Interviewer: The target is dihydrodipicolinate reductase from Rhodobacterales.

Target sequence: MSRLFKTLSLSAAVFGLLATSALAEGFQRVEDEANFVKLVKDRDLKRFGIRLQVSDSGQIVGRAFGQDVTGKWDWQNGFFCRDLYLSGKALDPDNCQLVEVRGNTVRFTSDMGRGDSAALRIE

Starting minibinder: IDVQIIINWLSEKLKDMPQEEVERRFDEIFEEVKQSFIILGVKLSKEEDAQMYREILQGLREFFRRLAQ

The two are predicted to dock like this:
Amino acid sequence: MSRLFKTLSLSAAVFGLLATSALAEGFQRVEDEANFVKLVKDRDLKRFGIRLQVSDSGQIVGRAFGQDVTGKWDWQNGFFCRDLYLSGKALDPDNCQLVEVRGNTVRFTSDMGRGDSAALRIE
Amino acid sequence: IDVQIIINWLSEKLKDMPQEEVERRFDEIFEEVKQSFIILGVKLSKEEDAQMYREILQGLREFFRRLAQ
């Protein structure tokens, strides 16, 4: 009885590792400008207190915490590079961002993927 | 970023939430605020931005503490 119990305990640990692998799938990098535009054009990008639109003409518009958001973007070497303004004040000019997508969620990572990440819902 | 304008916006959006729900969800709400600030380009590694974030946290905690009175 005790030897059989020890063998069963080892088997349970292996199955636990497989479950964590399934949870790691999700975000895929968006490397192509055309695919990025297709993803965001004519849609709202939303997070708590934020609603943005990213146009195919290189503009960002929206609202954040009751204030106007404006900006410009271009695609450089597989990155989303943008200037962003809140009520006309620059917030982090000329930052190039890694773009990833999972279903209806887009994630931006600043400093070409080396900085902070945040995601928005695509609606 | 004007910290007081943001605190006022958050306070107005949350004013009707029951006190026990505010207490239960405070960490969740603040994490959402943090994520929204990252979208706006706030860099948590910069001391000026980190200080602004701490001021907003303190302002929200004070607002909700006053609601409990």

Designer: Every structure and binding outcome here is predicted, not measured.

Interviewer: How does binding shift, if at all, with S36N and L44F in the binder?

Designer: It is predicted to shift downward. Like serine, N36 hydrogen-bonds to the target's F48 backbone and rests against its I50 and F65, while binder loop position 44 still only grazes target D116. Binder V33 loses target F48, but the contacts don't show which mutation is responsible. The start remains the parent sequence, the best design so far and the basis for each comparison.

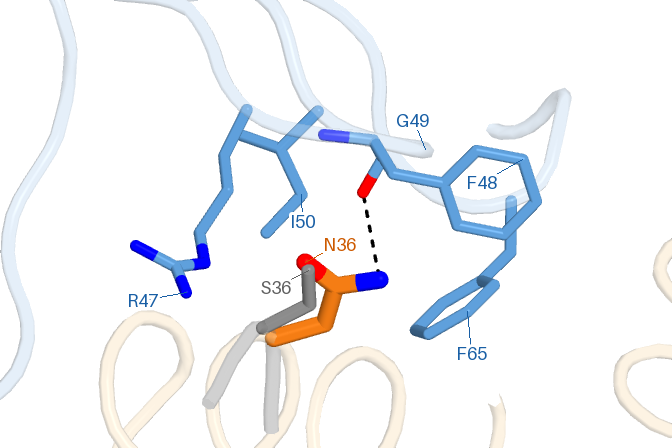
S36N beside target R47, F48, G49, I50 and F65, with the old side chain gray, the new one orange and target residues blue. Throughout, dashed lines are the polar contacts of just the one model drawn; the discussion ignores those that don't recur across predictions.

Interviewer: If Q35W goes into the binder, is the complex more or less stable?

Designer: About equally stable in the prediction. Either side chain lies against target R47 from the binder's second helix. Binder I1 gains target L86 and binder I38 loses target S117. The larger ring brings no clear benefit and isn't kept.

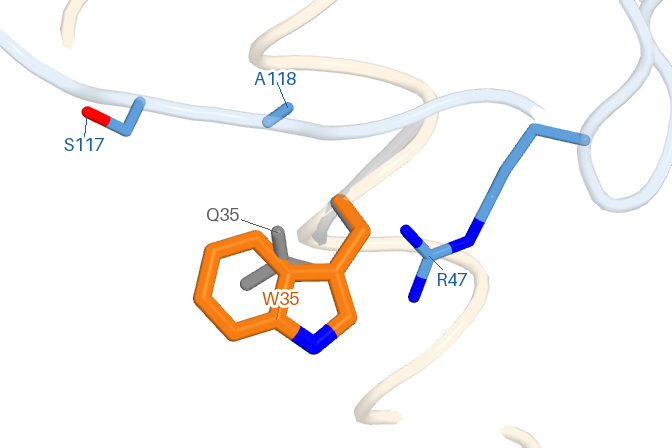
Q35W with target R47, S117 and A118.

Interviewer: Would I39P with K43V strengthen the binder's grip?

Designer: Yes, predicted binding strengthens. In the second helix, P39 keeps target A118, gives up target R47, I50 and L120, and adds a backbone hydrogen bond to target R82. In the following loop, V43 loses lysine's salt bridges to target D92 and D111. With so much lost, the contacts don't readily explain the gain, and neither mutation can be credited alone. Both enter the parent sequence.

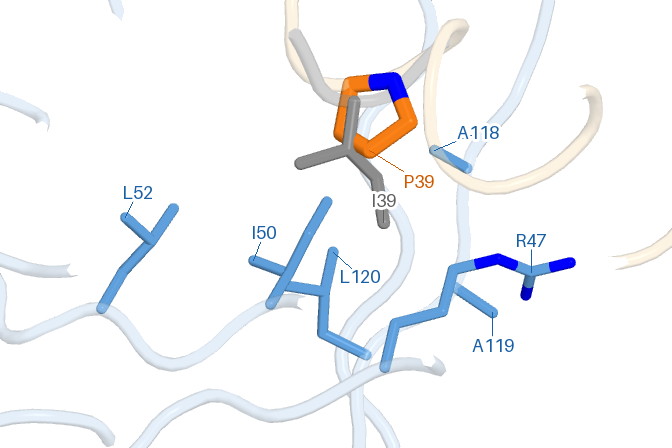
I39P among target R47, I50, A118 and L120.

Interviewer: If F37L is the only difference from that parent sequence, does binding remain the same?

Designer: No, it is predicted to increase. Binder F37 sits against target F65, whereas leucine only brushes it. That target ring also gains binder I5 and loses binder V33. The smaller side chain may let the binder's helices settle better around it. F37L is carried forward.

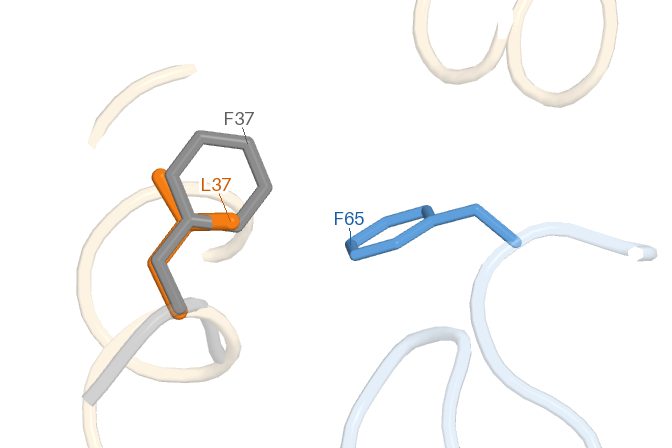
F37L beside target F65.

Interviewer: My colleague thinks I5V with I29Q binds more poorly than the parent sequence. Is that true?

Designer: Yes, far more poorly, by prediction. In the first helix, V5 keeps target Q67 but no longer reaches target F65. In the second, Q29 loses isoleucine's light touch on target F48. Binder P39 also loses its hydrogen bond to target R82. Reduced hydrophobic cover on the two rings is a plausible cause, and both mutations are dropped.

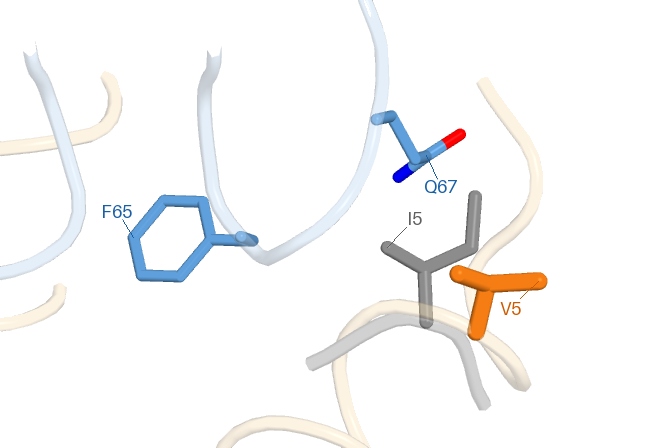
I5V with target F65 and Q67.

Interviewer: Which way does binding move with V33Y and G41W?

Designer: Sharply downward in the model. Binder position 33 switches from target F48 to F65. In the loop, W41 presses on target D92 and N95, where glycine only skimmed the surface. The binder's I5, P39 and L40 lose the target's F65, R82 and L91, respectively. Added bulk may displace the binder, or the loop may need glycine's flexibility. Neither mutation stays.

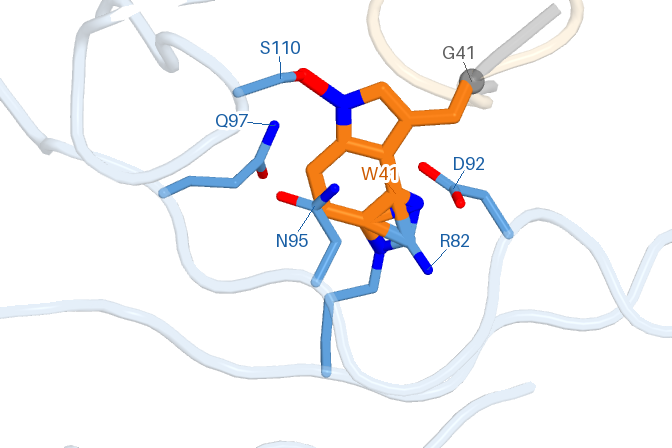
G41W near target R82, D92 and N95.

Interviewer: Would W9Y and E31K make the complex more or less stable?

Designer: Its computed stability is about the same. In the first helix, tyrosine covers target F48, G49 and F65 as tryptophan does, suggesting that a smaller aromatic ring suffices. Binder position 31 has no lasting target contact with either charge. The parent sequence is unchanged.

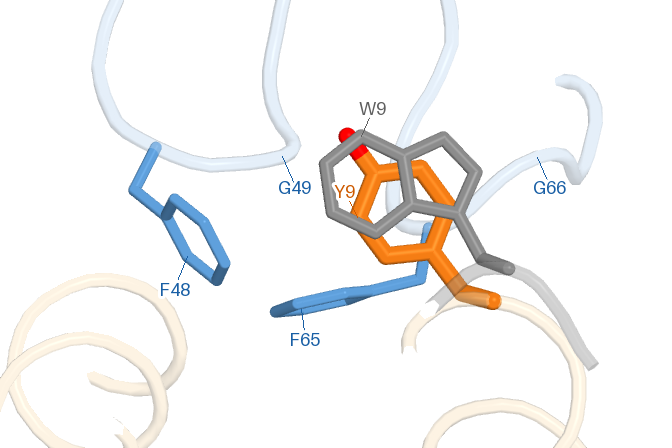
W9Y with target F48, G49, F65 and G66.

Interviewer: Does W9M tighten the grip?

Designer: No, the predicted grip is much weaker. Methionine still meets target F48 and F65 but misses target G49. Binder E32 also leaves target F48 and forms a salt bridge with target R47. Since tyrosine is tolerated, I infer that this patch suits a flat ring, which can lie over glycine's exposed backbone, better than a flexible chain. The binder keeps W9.

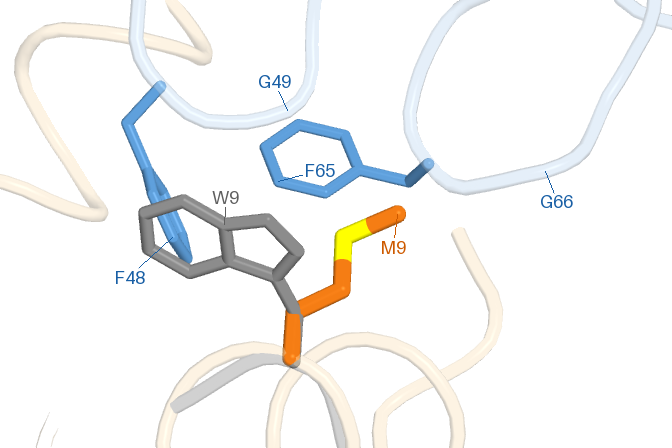
W9M near target F48, G49 and F65, with the old binder laid onto the new pose.

Interviewer: With only Q35G and S36R changed, does binding hold steady?

Designer: No, it is expected to fall steeply. The variant can't be placed reliably on the target, so its contacts are unknown. In the parent sequence, Q35 meets target R47 and S36 bonds to the target's F48 backbone. Arginine may be too large for that spot, and glycine may loosen the helix. Both are discarded.

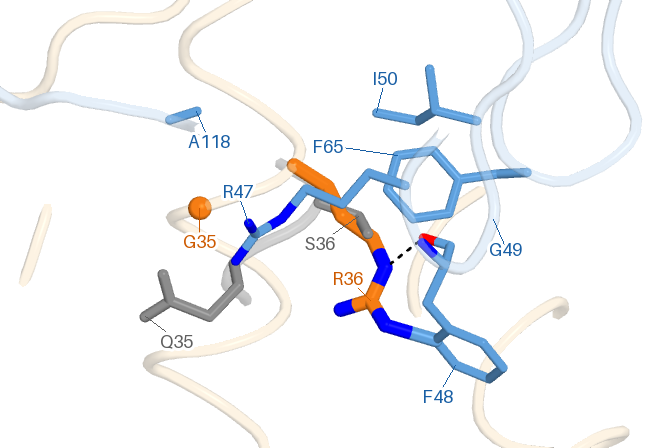
S36R and Q35G with target R47, F48, I50 and F65.

Interviewer: Is my colleague justified in expecting poorer binding from E32D with Q35Y?

Designer: No, modelled binding is comparable. The shorter D32 still leans on target F48, while Y35 only grazes target R47 and A118. Binder S36 adds a hydrogen bond to target R47, perhaps offsetting that lighter contact. Neither mutation is adopted.

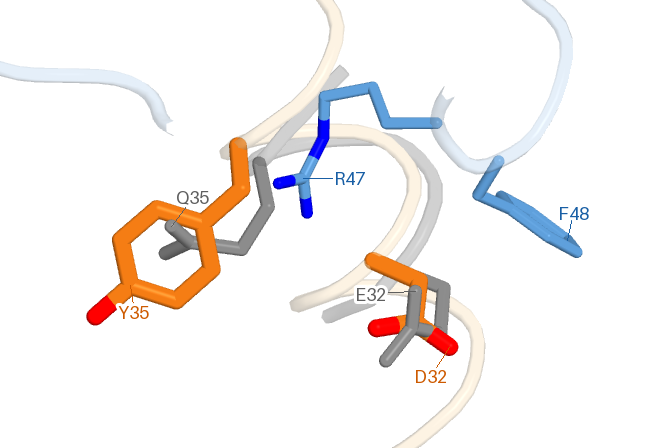
E32D and Q35Y beside target R47 and F48.

Interviewer: How does binding respond to L10W with E32A?

Designer: It drops a long way in the prediction. W10, in the first helix, retains leucine's contact with target F48, but A32 no longer reaches that ring. Binder I5 loses target F65, and binder P39 loses its bond to target R82. Crowding by tryptophan, lost packing from glutamate, or both could be responsible. The parent sequence stands.

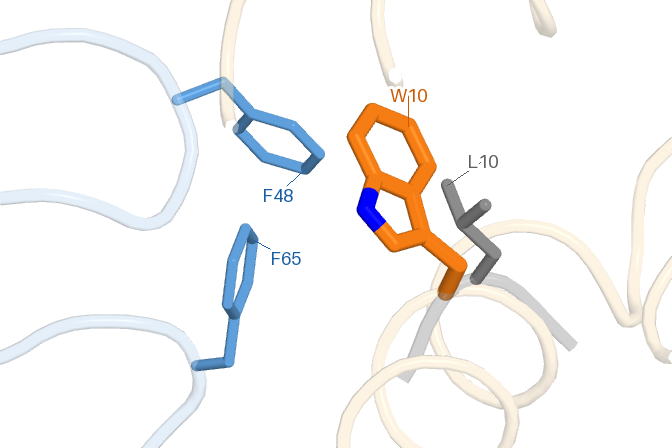
L10W near target F48 and F65, with the old binder laid onto the new pose.

Interviewer: If I6W and L37I go in, what happens to the stability of the complex?

Designer: It is computed to be far less stable. Binder position 6 still rests on target F65 and position 37 still brushes it, so the contacts don't explain the loss. Tryptophan's bulk or isoleucine's branching near the backbone might strain the packing between helices. Neither is kept.

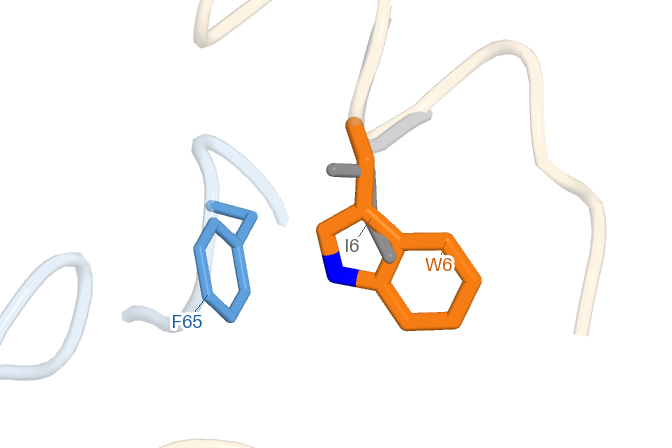
I6W beside target F65.

Interviewer: Would V33T with L40V give a firmer hold?

Designer: No, the modelled hold weakens greatly. Binder L40, late in the second helix, spans target I50, A64 and L91, while valine reaches only A64. The more polar T33 trades target F48 for F65, and the hydrogen bond to target R82 disappears. An underfilled hydrophobic pocket is a reasonable guess, though this trial doesn't separate the mutations. Both are left out.

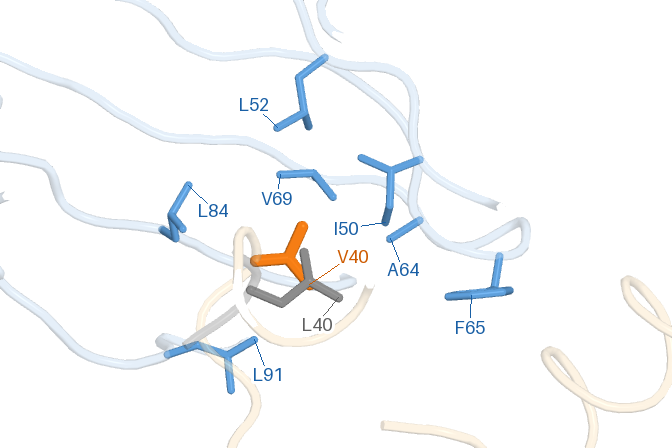
L40V among target I50, A64, F65 and L91.

Interviewer: If W9F and L67K are the only differences, does binding stay the same?

Designer: Yes, roughly, according to the prediction. F9 preserves the contacts with target F48, G49 and F65, supporting the idea that the ring matters more than any polar group on it. Binder position 67, in the third helix, makes no steady target contact before or after. The parent sequence stays as it is.

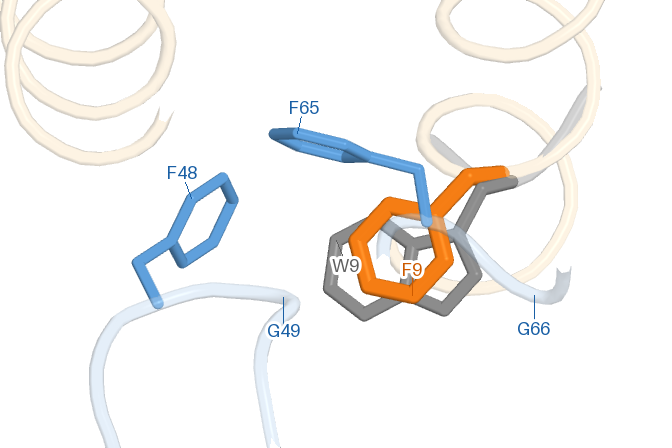
W9F with target F48, G49, F65 and G66.

Interviewer: My colleague suspects that L14Y with P39I binds less well. Do you agree?

Designer: No, it is predicted to bind more strongly. Restoring isoleucine gives up the backbone bond to target R82 but recovers target R47, I50 and L120 alongside A118. Y14, in the first helix, lightly touches target F48, where leucine had no steady contact. Binder E32 regains its salt bridge with target R47, and binder V43 meets target D116. Broader packing may account for the gain, but neither mutation is isolated. Both join the parent sequence.

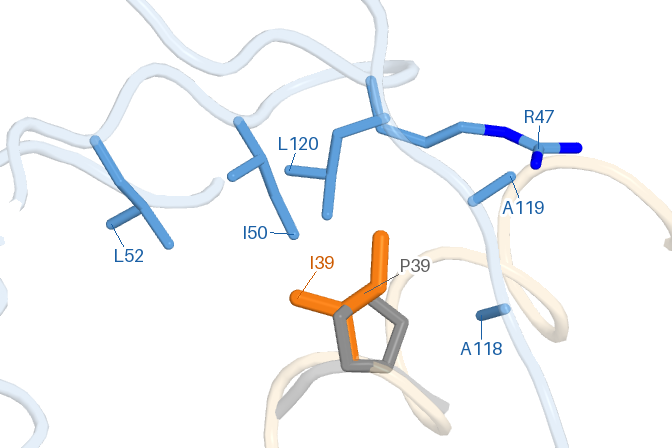
P39I among target R47, I50, A118 and L120.

Interviewer: Does S36I shift binding from there?

Designer: It shifts downward in the model. Isoleucine keeps target F65 but loses target I50 and the hydrogen bond to the target's F48 backbone. Binder E32 and V33 also come away from that residue. Together with the asparagine and arginine trials, this suggests a tight site suited to a small polar side chain. Serine stays.

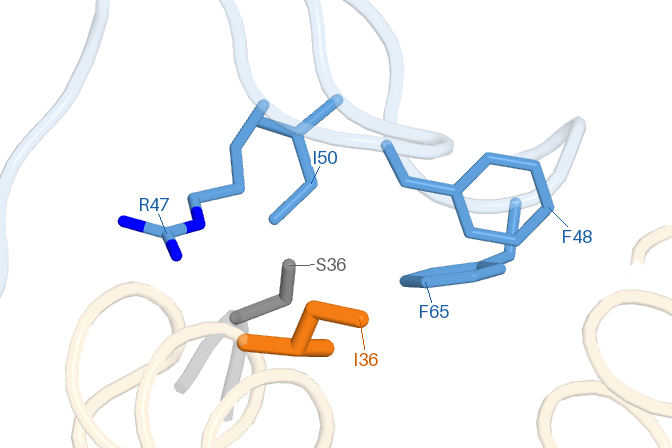
S36I beside target R47, F48, I50 and F65.

Interviewer: Is the complex more or less stable with I39Q?

Designer: About equally stable, as computed. Glutamine reaches the same target residues, R47, I50, A118 and L120, and its backbone bonds to target R82. Binder Q35 and V43 lose target R47 and D116, respectively. This position apparently accepts a polar side chain that covers the same surface. The parent sequence retains I39.

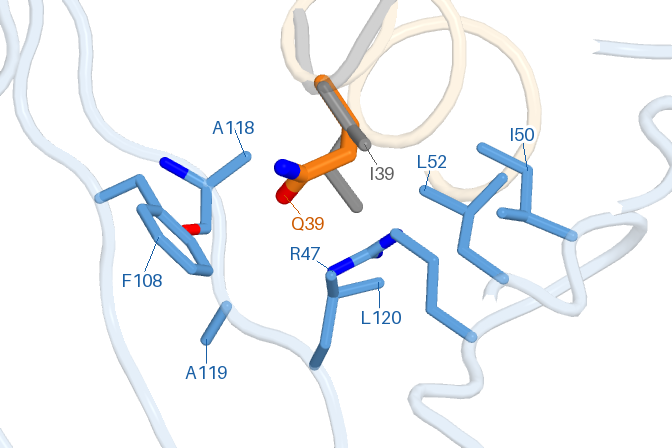
I39Q among target R47, I50, A118 and L120.

Interviewer: Would I1A with L40P strengthen the grip?

Designer: No, predicted binding is far weaker, and there is no trustworthy placement from which to read new contacts. In the parent sequence, I1 touches target L86 and L40 nestles against target I50, A64 and L91. Proline could remove that packing and distort the helix, while alanine shortens the binder's first side chain. Neither is carried forward.

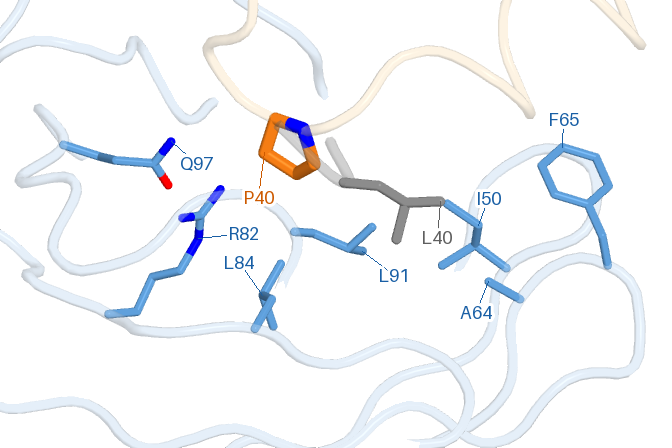
L40P near target I50, A64 and L91, with the variant laid onto the earlier design's pose.

Interviewer: Which design is best overall?

Designer: The one carrying L14Y, F37L and K43V, with position 39 back at isoleucine. Its predicted binding is far better than the start's, and its interface is modelled with confidence.

Final sequence: IDVQIIINWLSEKYKDMPQEEVERRFDEIFEEVKQSLIILGVVLSKEEDAQMYREILQGLREFFRRLAQ

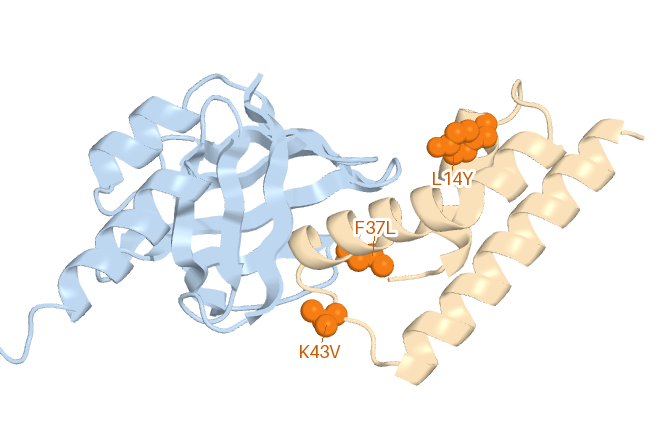
The whole final complex, with the target pale blue, the binder pale orange and side chains that differ from the start as orange spheres.

Interviewer: What does this target want from a binder?

Designer: The predictions favor close, largely hydrophobic packing around target F48 and F65. The binder's L10, I29 and V33 cover the first ring, helped by K13 and E32, and its I5 and I6 cover the second. Binder position 9 bridges both and does best with an aromatic side chain, whether tryptophan, tyrosine or phenylalanine.

Along the binder's second helix, they favor a small hydrogen-bonding serine at 36, leucine over phenylalanine at 37, and leucine at 40 to reach target I50, A64 and L91. Either acidic residue serves at binder position 32, isoleucine or glutamine serves at 39, and 35 tolerates large rings. Binder Y14 and V43 belong to the best design, though each arrives with another mutation.

The predictions argue against methionine at binder position 9 and larger side chains at 36. Less certainly, because the mutations come in pairs, they also disfavor bulky rings at 6, 10, 33 and 41, trimming 5 to valine or 32 to alanine, polar residues at 29 and 33, and valine or proline at 40.